The target is a bacterial amidohydrolase, possibly a single domain of it. Its binding site spans a helical face, several strands and adjoining loops, mixing aromatic and charged side chains.

Target sequence: MLGYDAHVHEVRSGVSGDDLRRVGEIAYEERMSYLGTLLSRRVAYVPYRTWVDKLLSASEDRRVELLHDGGYPYLFHARGEEIKSNFSTAGVSAIAALSNDTWYLVEAWDQS

The binder is an antibody Fv with this starting sequence: VH: QVQLQESGPGLVKPSQTLSLTCSFSGFSLSTSSSIVGWIRQPSGKGLEWLAYILWNGQKFYNPSLKSRLTISKDTSKNQVSLKITSVTAADTAVYFCARLKPMSFHYWGQGTLVTVSS VL: DIQMTQSTSSLSASVGDRVTITCRASQRVSDLVAWYQQKPGKAVKLLIYYADILQSGVPSRFSGSGSGTDYTLTISSLQQEDFATYFCQQGQSHLLTFGQGTKLEIK

The two are predicted to dock like this:
Amino acid sequence: MLGYDAHVHEVRSGVSGDDLRRVGEIAYEERMSYLGTLLSRRVAYVPYRTWVDKLLSASEDRRVELLHDGGYPYLFHARGEEIKSNFSTAGVSAIAALSNDTWYLVEAWDQS
Amino acid sequence: QVQLQESGPGLVKPSQTLSLTCSFSGFSLSTSSSIVGWIRQPSGKGLEWLAYILWNGQKFYNPSLKSRLTISKDTSKNQVSLKITSVTAADTAVYFCARLKPMSFHYWGQGTLVTVSS
Amino acid sequence: DIQMTQSTSSLSASVGDRVTITCRASQRVSDLVAWYQQKPGKAVKLLIYYADILQSGVPSRFSGSGSGTDYTLTISSLQQEDFATYFCQQGQSHLLTFGQGTKLEIK
Repeated sequence: MLGYDAHVHEVRSGVSGDDLRRVGEIAYEERMSYLGTLLSRRVAYVPYRTWVDKLLSASEDRRVELLHDGGYPYLFHARGEEIKSNFSTAGVSAIAALSNDTWYLVEAWDQS
Repeated sequence: QVQLQESGPGLVKPSQTLSLTCSFSGFSLSTSSSIVGWIRQPSGKGLEWLAYILWNGQKFYNPSLKSRLTISKDTSKNQVSLKITSVTAADTAVYFCARLKPMSFHYWGQGTLVTVSS
Repeated sequence: DIQMTQSTSSLSASVGDRVTITCRASQRVSDLVAWYQQKPGKAVKLLIYYADILQSGVPSRFSGSGSGTDYTLTISSLQQEDFATYFCQQGQSHLLTFGQGTKLEIK
């Protein structure tokens, strides 16, 4: 299993939590296009051989919002602190540089 | 390692159905987010996406050709097939199958030439 | 439909040159752009995906950049084996589209 390939994005100013949650109701063929209207800048990339287990656990604890399940892609809305916790062993400087209190969108694709 | 290979008839007469098979190894459509698609290239021309099929059986077609295309999979055989009905000379091209990973074709077959001629 | 335009159909360059190839999308594609290399009679090869991520096994002289609607492929020091046709492709829409291609020739 090759794990996940993950992209971390800033969310556009003015995007609501309801706008983000709607992504889970968007059909596969339009999901990335809809998501593109909500995002401003990709700020980090984590190559494959990483996992999303801590983000999933945090979503069960309501510290992270799971917007789309299933890894095609997983979509999370999470504070930088939770993202750092999940990807701490990946050695990616852009992850370490995330603001702890800022909420980001995480897009993680199953690479198997 | 991921490998894909196309097989097809080489020559097809106008108005007939063109059938293509993509056989692949190094991944499976049954247990992953793997997607297989078809692209064609007429001689000396650009690339045209035709269709792709998801591991869960969802199918997507180029709208300009949708009425003539059928994509299918046989997960147990590691094969994906494409049919194009009512072919004309405009369907003469090299046909490629490829593995799609988040909206990019990461691994391509070598291609197979199909000529539509009387 | 999102159109991908490669305004240059042909480029001439010498071994060792720095070469840039550009691609413009008809609307914003949020970095979902790929670059492919094709040599006559050979399979198409992915070089770059998600605008700037190098595919495994691709030499580091290839790089991608851009945002919004404007994207570039750069070859930092052209090698003999790099003479080929290069295509961009957008994946923002599930209706995938390719640029027309840019042929890179020996000067």

Residues are numbered sequentially along each chain, not by an antibody convention. All structures and binding outcomes here are computed, not measured. Each design is compared with the baseline, the best sequence so far.

With light-chain S30I in CDR-L1, affinity is predicted to be essentially unchanged. Serine only grazes target G36, whereas isoleucine rests against G36 and L39. Other contacts are both gained and lost, perhaps cancelling out, and the starting sequence remains the baseline.

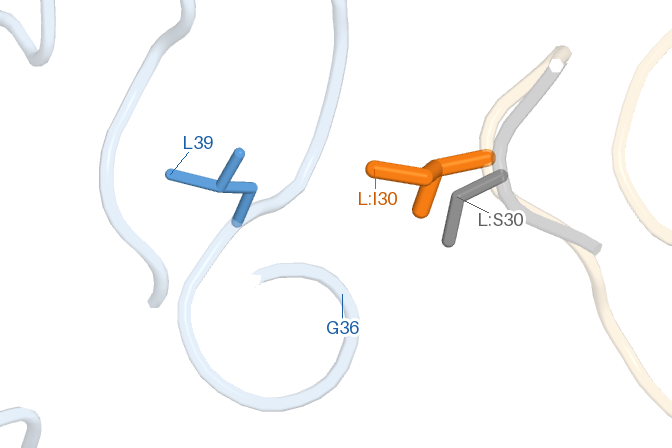
Light-chain S30I beside target G36 and L39, with the old side chain gray, the new one orange and target residues blue. These views use one predicted model apiece and draw its polar contacts as dashes; the description keeps to bonds found in a majority of the models.

According to the prediction, the design combining heavy-chain W55S and light-chain Q92N binds far worse than the baseline. The tryptophan lies against target Y72, and the glutamine hydrogen-bonds to the backbone of target M32. With both shortened, the Fv cannot be placed reliably. Lost aromatic surface or reduced reach could be responsible, and both mutations are dropped.

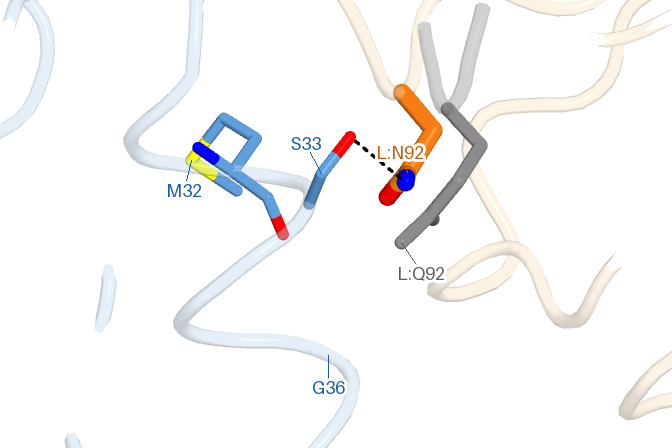
Light-chain Q92N with target M32, S33 and G36.

Weaker binding is computed for heavy-chain S33T with light-chain Y49R. Threonine keeps the contact with target Y72 and adds D110. Arginine turns marginal contacts into a salt bridge with target D5 and a hydrogen bond to target Y45. However, heavy-chain K101 loses a hydrogen bond to target Q111, and stripping water from the new charge may cost more than its pairing returns. Neither mutation is kept.

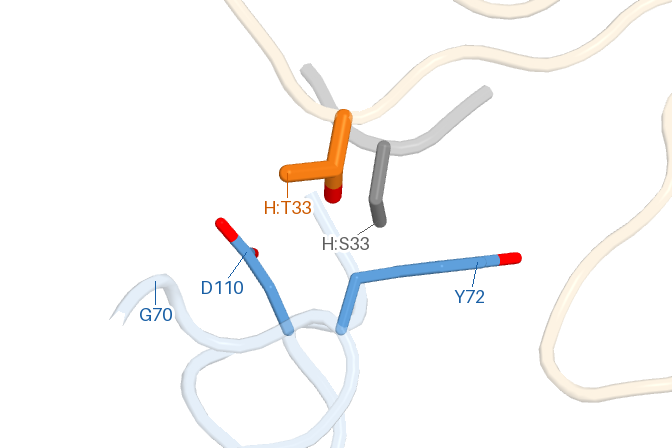
Heavy-chain S33T with target G70, Y72 and D110.

Light-chain Y50N is expected to make a far poorer binder than the baseline. This CDR-L2 tyrosine sits against target H7, R42 and E107, hydrogen-bonding to E107 and, through its backbone, to R42. Asparagine probably lacks the surface and reach to replace it, and no dependable binding arrangement emerges.

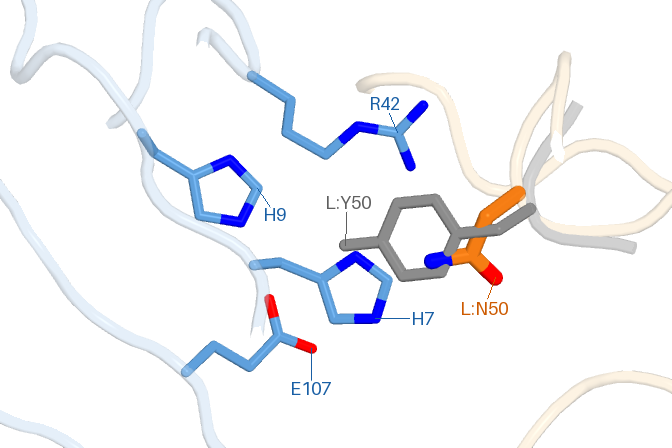
Light-chain Y50N with target H7, H9, R42 and E107.

For heavy-chain P102I in CDR-H3, the modelled interface is stronger. Isoleucine retains proline's contact with target W109, reaches D5 and makes a backbone hydrogen bond to target Y72. Neighbouring heavy-chain M103 also meets W109. A larger hydrophobic side chain and a less constrained backbone plausibly help the loop settle, despite some losses elsewhere. This design becomes the baseline.

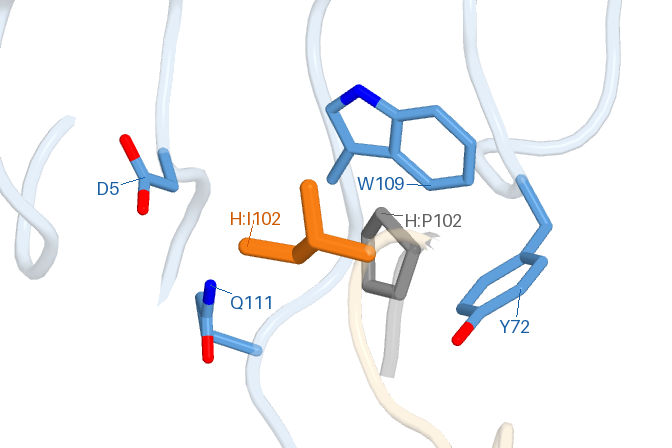
Heavy-chain P102I with target D5, Y72, W109 and Q111.

The light-chain D31S design, modelled with the target, appears to be a weaker binder. In the baseline, aspartate forms a salt bridge with target R42, while serine makes no lasting contact. New contacts elsewhere apparently fail to replace that charge pairing, so aspartate stays.

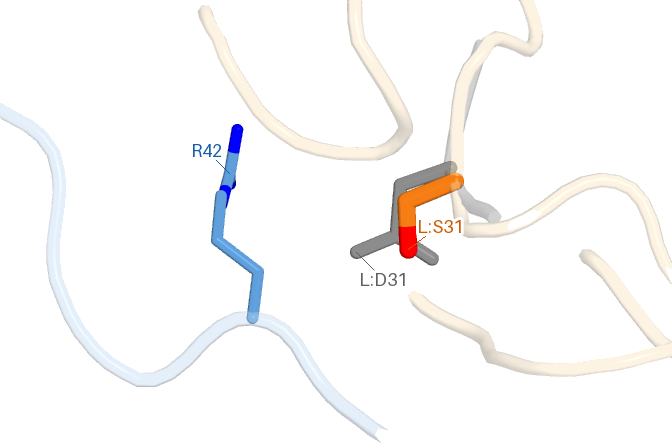
Light-chain D31S with target R42.

Once heavy-chain I35A is in the sequence, predicted affinity is lower. Isoleucine touches the ring of target Y72, but alanine has no stable partner, probably because it is too short. Although heavy-chain L54 now meets Y72, heavy-chain R99 loses its hydrogen bond to the backbone of target S112. The mutation is dropped.

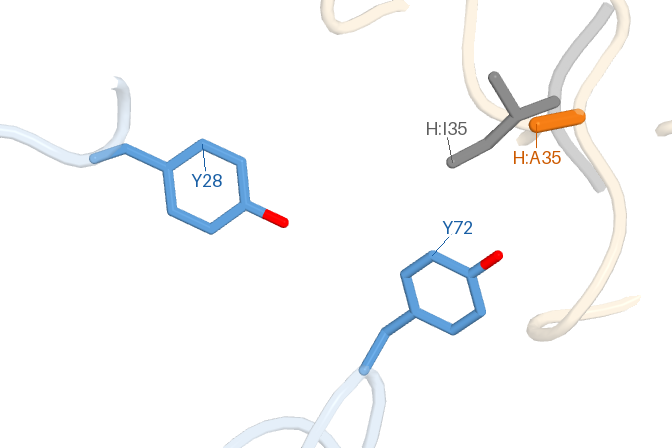
Heavy-chain I35A with target Y28 and Y72.

Heavy-chain I102F together with light-chain I53L is predicted to bind far worse than the baseline. The heavy-chain isoleucine contacts target D5, W109 and Y72, and the light-chain one leans on target Y45. The altered Fv yields no trustworthy complex. Both replacements remain hydrophobic, suggesting a problem of size or shape, though neither can be blamed individually.

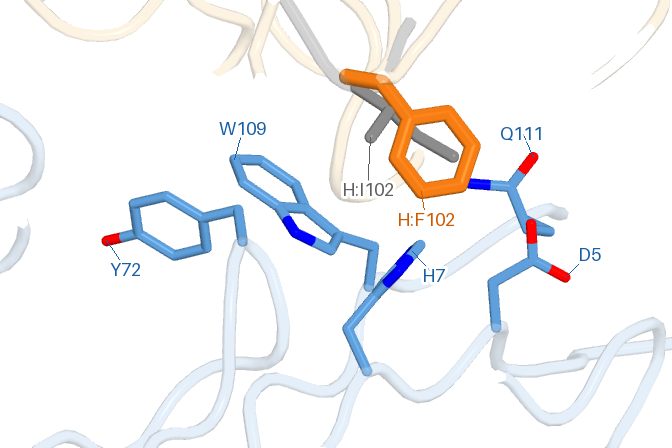
Heavy-chain I102F with target D5, H7, Y72, W109 and Q111.

Tighter binding is computed for heavy-chain F60I with light-chain Q92Y. Isoleucine keeps phenylalanine's contact with target E29 but releases Y28, which heavy-chain I35 now meets in place of Y72. Tyrosine gives up glutamine's hydrogen bond to the target M32 backbone, adds one to the S33 backbone and lies across M32, S33 and G36. Broader coverage of this helix may help, but the mutations are not tested separately. Both enter the baseline.

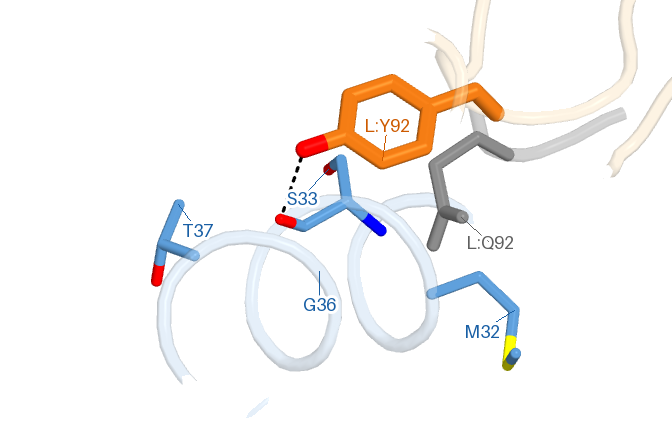
Light-chain Q92Y with target M32, S33, G36 and T37.

Light-chain S30I, placed in this baseline, is expected to give a far poorer binder. Isoleucine again makes fuller contact with target G36 than serine does, but no longer reaches L39. Heavy-chain Y52 and M103 lose contact with target Y28, while hydrogen bonds shift elsewhere. The local contacts do not explain the size of the drop, and the earlier neutral result suggests that the surrounding sequence matters.

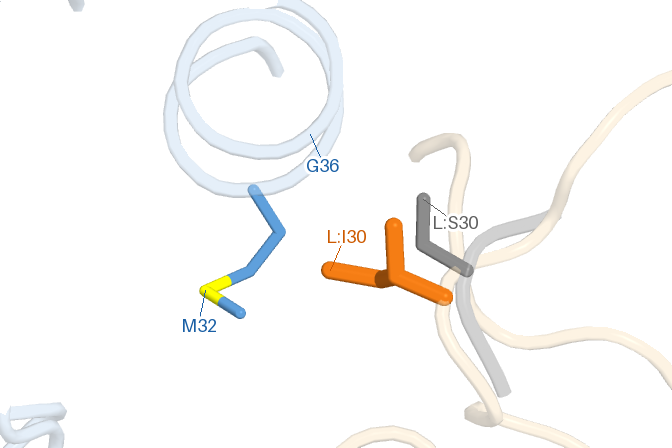
Light-chain S30I with target M32 and G36.

For light-chain Y50H, the modelled interface is far weaker. Tyrosine engages target H7, R42 and E107, whereas with histidine the Fv's placement becomes uncertain. Taken with the asparagine result, this suggests that a smaller polar group, even an aromatic one, cannot replace tyrosine's ring and hydroxyl.

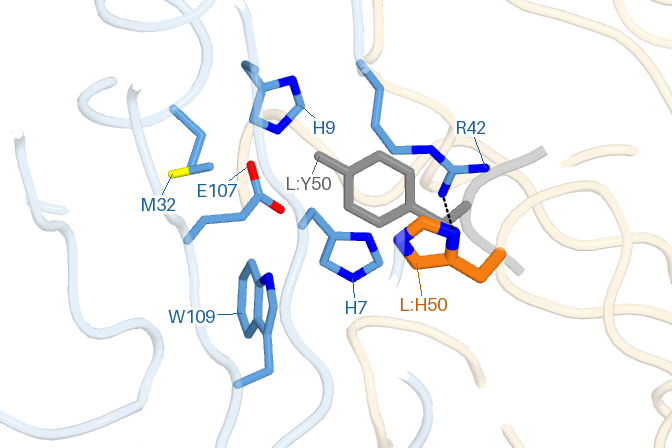
Light-chain Y50H with target H7, H9, M32, R42, E107 and W109.

Modelled in the complex, heavy-chain K101Q seems no different as a binder. Lysine rests against target Q111 and hydrogen-bonds to its side chain and backbone. Glutamine retains only the side-chain bond, implying that positive charge is dispensable here. The baseline keeps lysine.

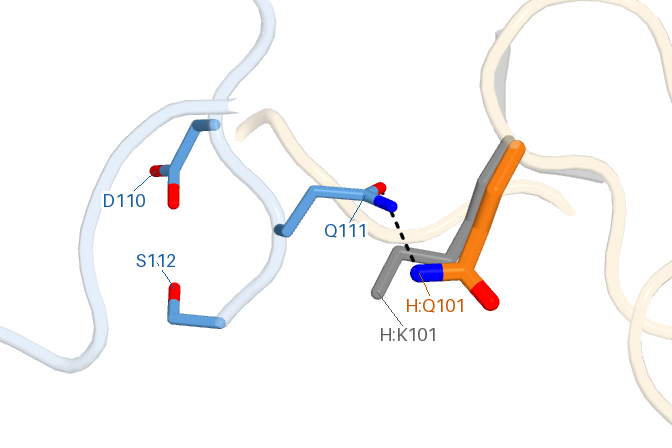
Heavy-chain K101Q with target D110, Q111 and S112.

Once heavy-chain I102P restores proline, predicted affinity falls. Isoleucine touches target W109 and Q111 in this baseline, while proline reaches only W109. This agrees with the forward mutation and points to a benefit from isoleucine's wider contact, so isoleucine stays.

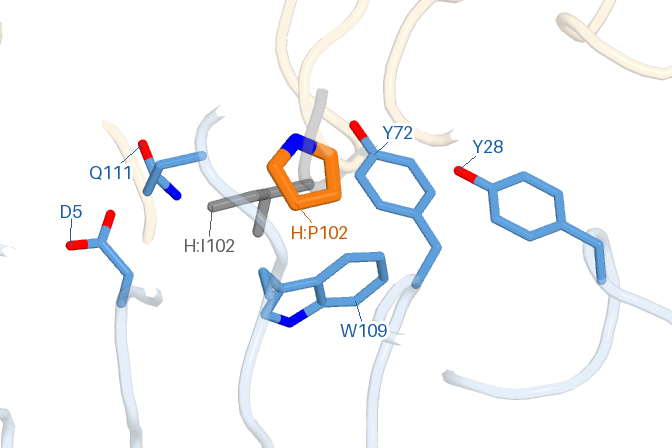
Heavy-chain I102P with target D5, Y28, Y72, W109 and Q111.

According to the prediction, light-chain S30G binds far worse than the baseline. Serine's glancing contact with target G36 disappears, and heavy-chain S32 parts from target Y72. These small changes do not account for so large an effect. Position 30 may influence the conformation of CDR-L1, which could also underlie the variable response to isoleucine.

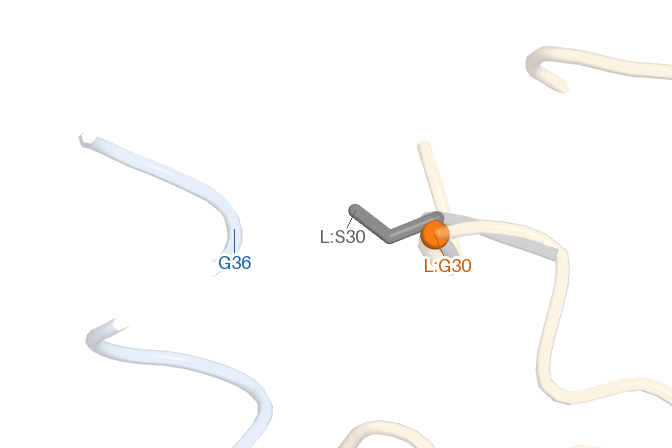
Light-chain S30G with target G36.

Essentially unaltered binding is computed for heavy-chain K101H. Histidine loses lysine's bond to the target Q111 backbone, but still touches that residue, hydrogen-bonds to its side chain and also meets target W109. The side-chain bond shared by lysine, glutamine and histidine may explain the tolerance. Lysine is retained.

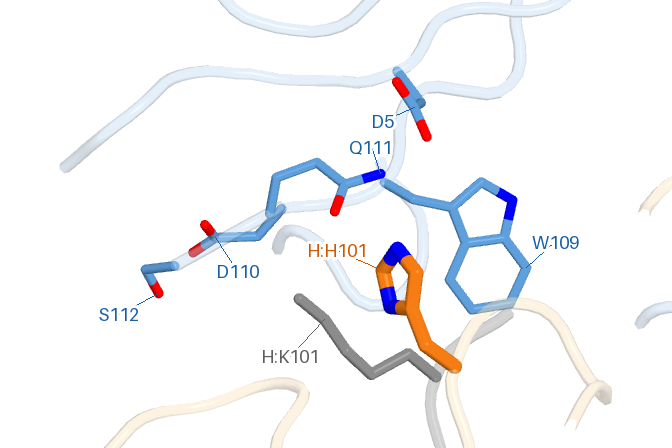
Heavy-chain K101H with target D5, W109, D110, Q111 and S112.

Light-chain L95P in CDR-L3 is expected to make a better binder than the baseline. Neither leucine nor proline holds a persistent target contact, but adjacent light-chain H94 gains a hydrogen bond to the backbone of target E29. Proline may act indirectly by holding the loop in a suitable shape. The mutation is carried forward.

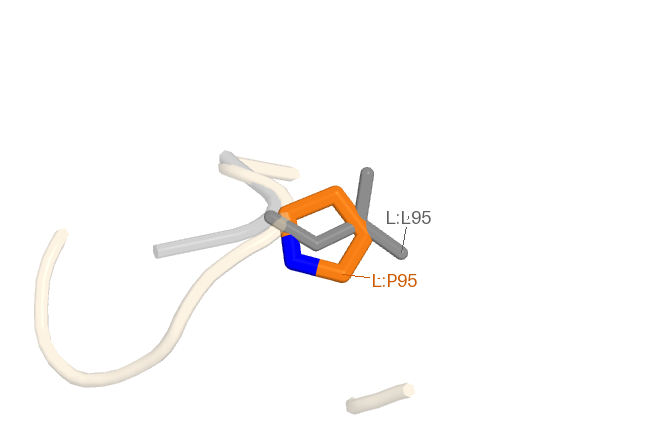
Light-chain L95P, with no target residue near enough to be drawn.

The best design overall carries heavy-chain F60I and P102I with light-chain Q92Y and L95P. It is predicted to bind far better than the starting Fv, and its interface is modelled with confidence.

Final sequence: VH: QVQLQESGPGLVKPSQTLSLTCSFSGFSLSTSSSIVGWIRQPSGKGLEWLAYILWNGQKIYNPSLKSRLTISKDTSKNQVSLKITSVTAADTAVYFCARLKIMSFHYWGQGTLVTVSS VL: DIQMTQSTSSLSASVGDRVTITCRASQRVSDLVAWYQQKPGKAVKLLIYYADILQSGVPSRFSGSGSGTDYTLTISSLQQEDFATYFCQQGYSHPLTFGQGTKLEIK

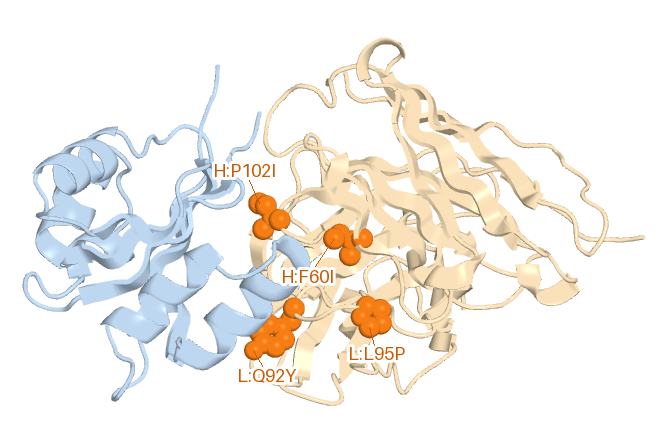
The whole final complex, with the target pale blue, the binder pale orange and side chains that differ from the start as orange spheres.

Against this target, the predictions favor aromatic and aliphatic contact supported by specific polar pairings. On the target's strands, they favor tyrosine at light-chain 50 against H7, R42 and E107, with aspartate at light-chain 31 joining light-chain D52 at R42. In the heavy chain, isoleucine is preferred at 102 beside target W109 and at 35 near target Y28 and Y72, while 101 accepts several side chains that hydrogen-bond to target Q111. Along the target's helix, the favored arrangement has light-chain Y92 and heavy-chain I60, supported only as a pair, with light-chain P95 probably shaping its loop.

The predictions argue against shrinking light-chain Y50 or heavy-chain I35, removing the charge of light-chain D31, or returning proline to heavy-chain 102. Light-chain S30 is best left as serine in the improved interface, despite its slight contact. Heavy-chain S33 and W55 and light-chain Y49 and I53 are also safer retained, although that evidence comes only from paired mutations. Added contacts, even a salt bridge, do not by themselves ensure stronger predicted binding.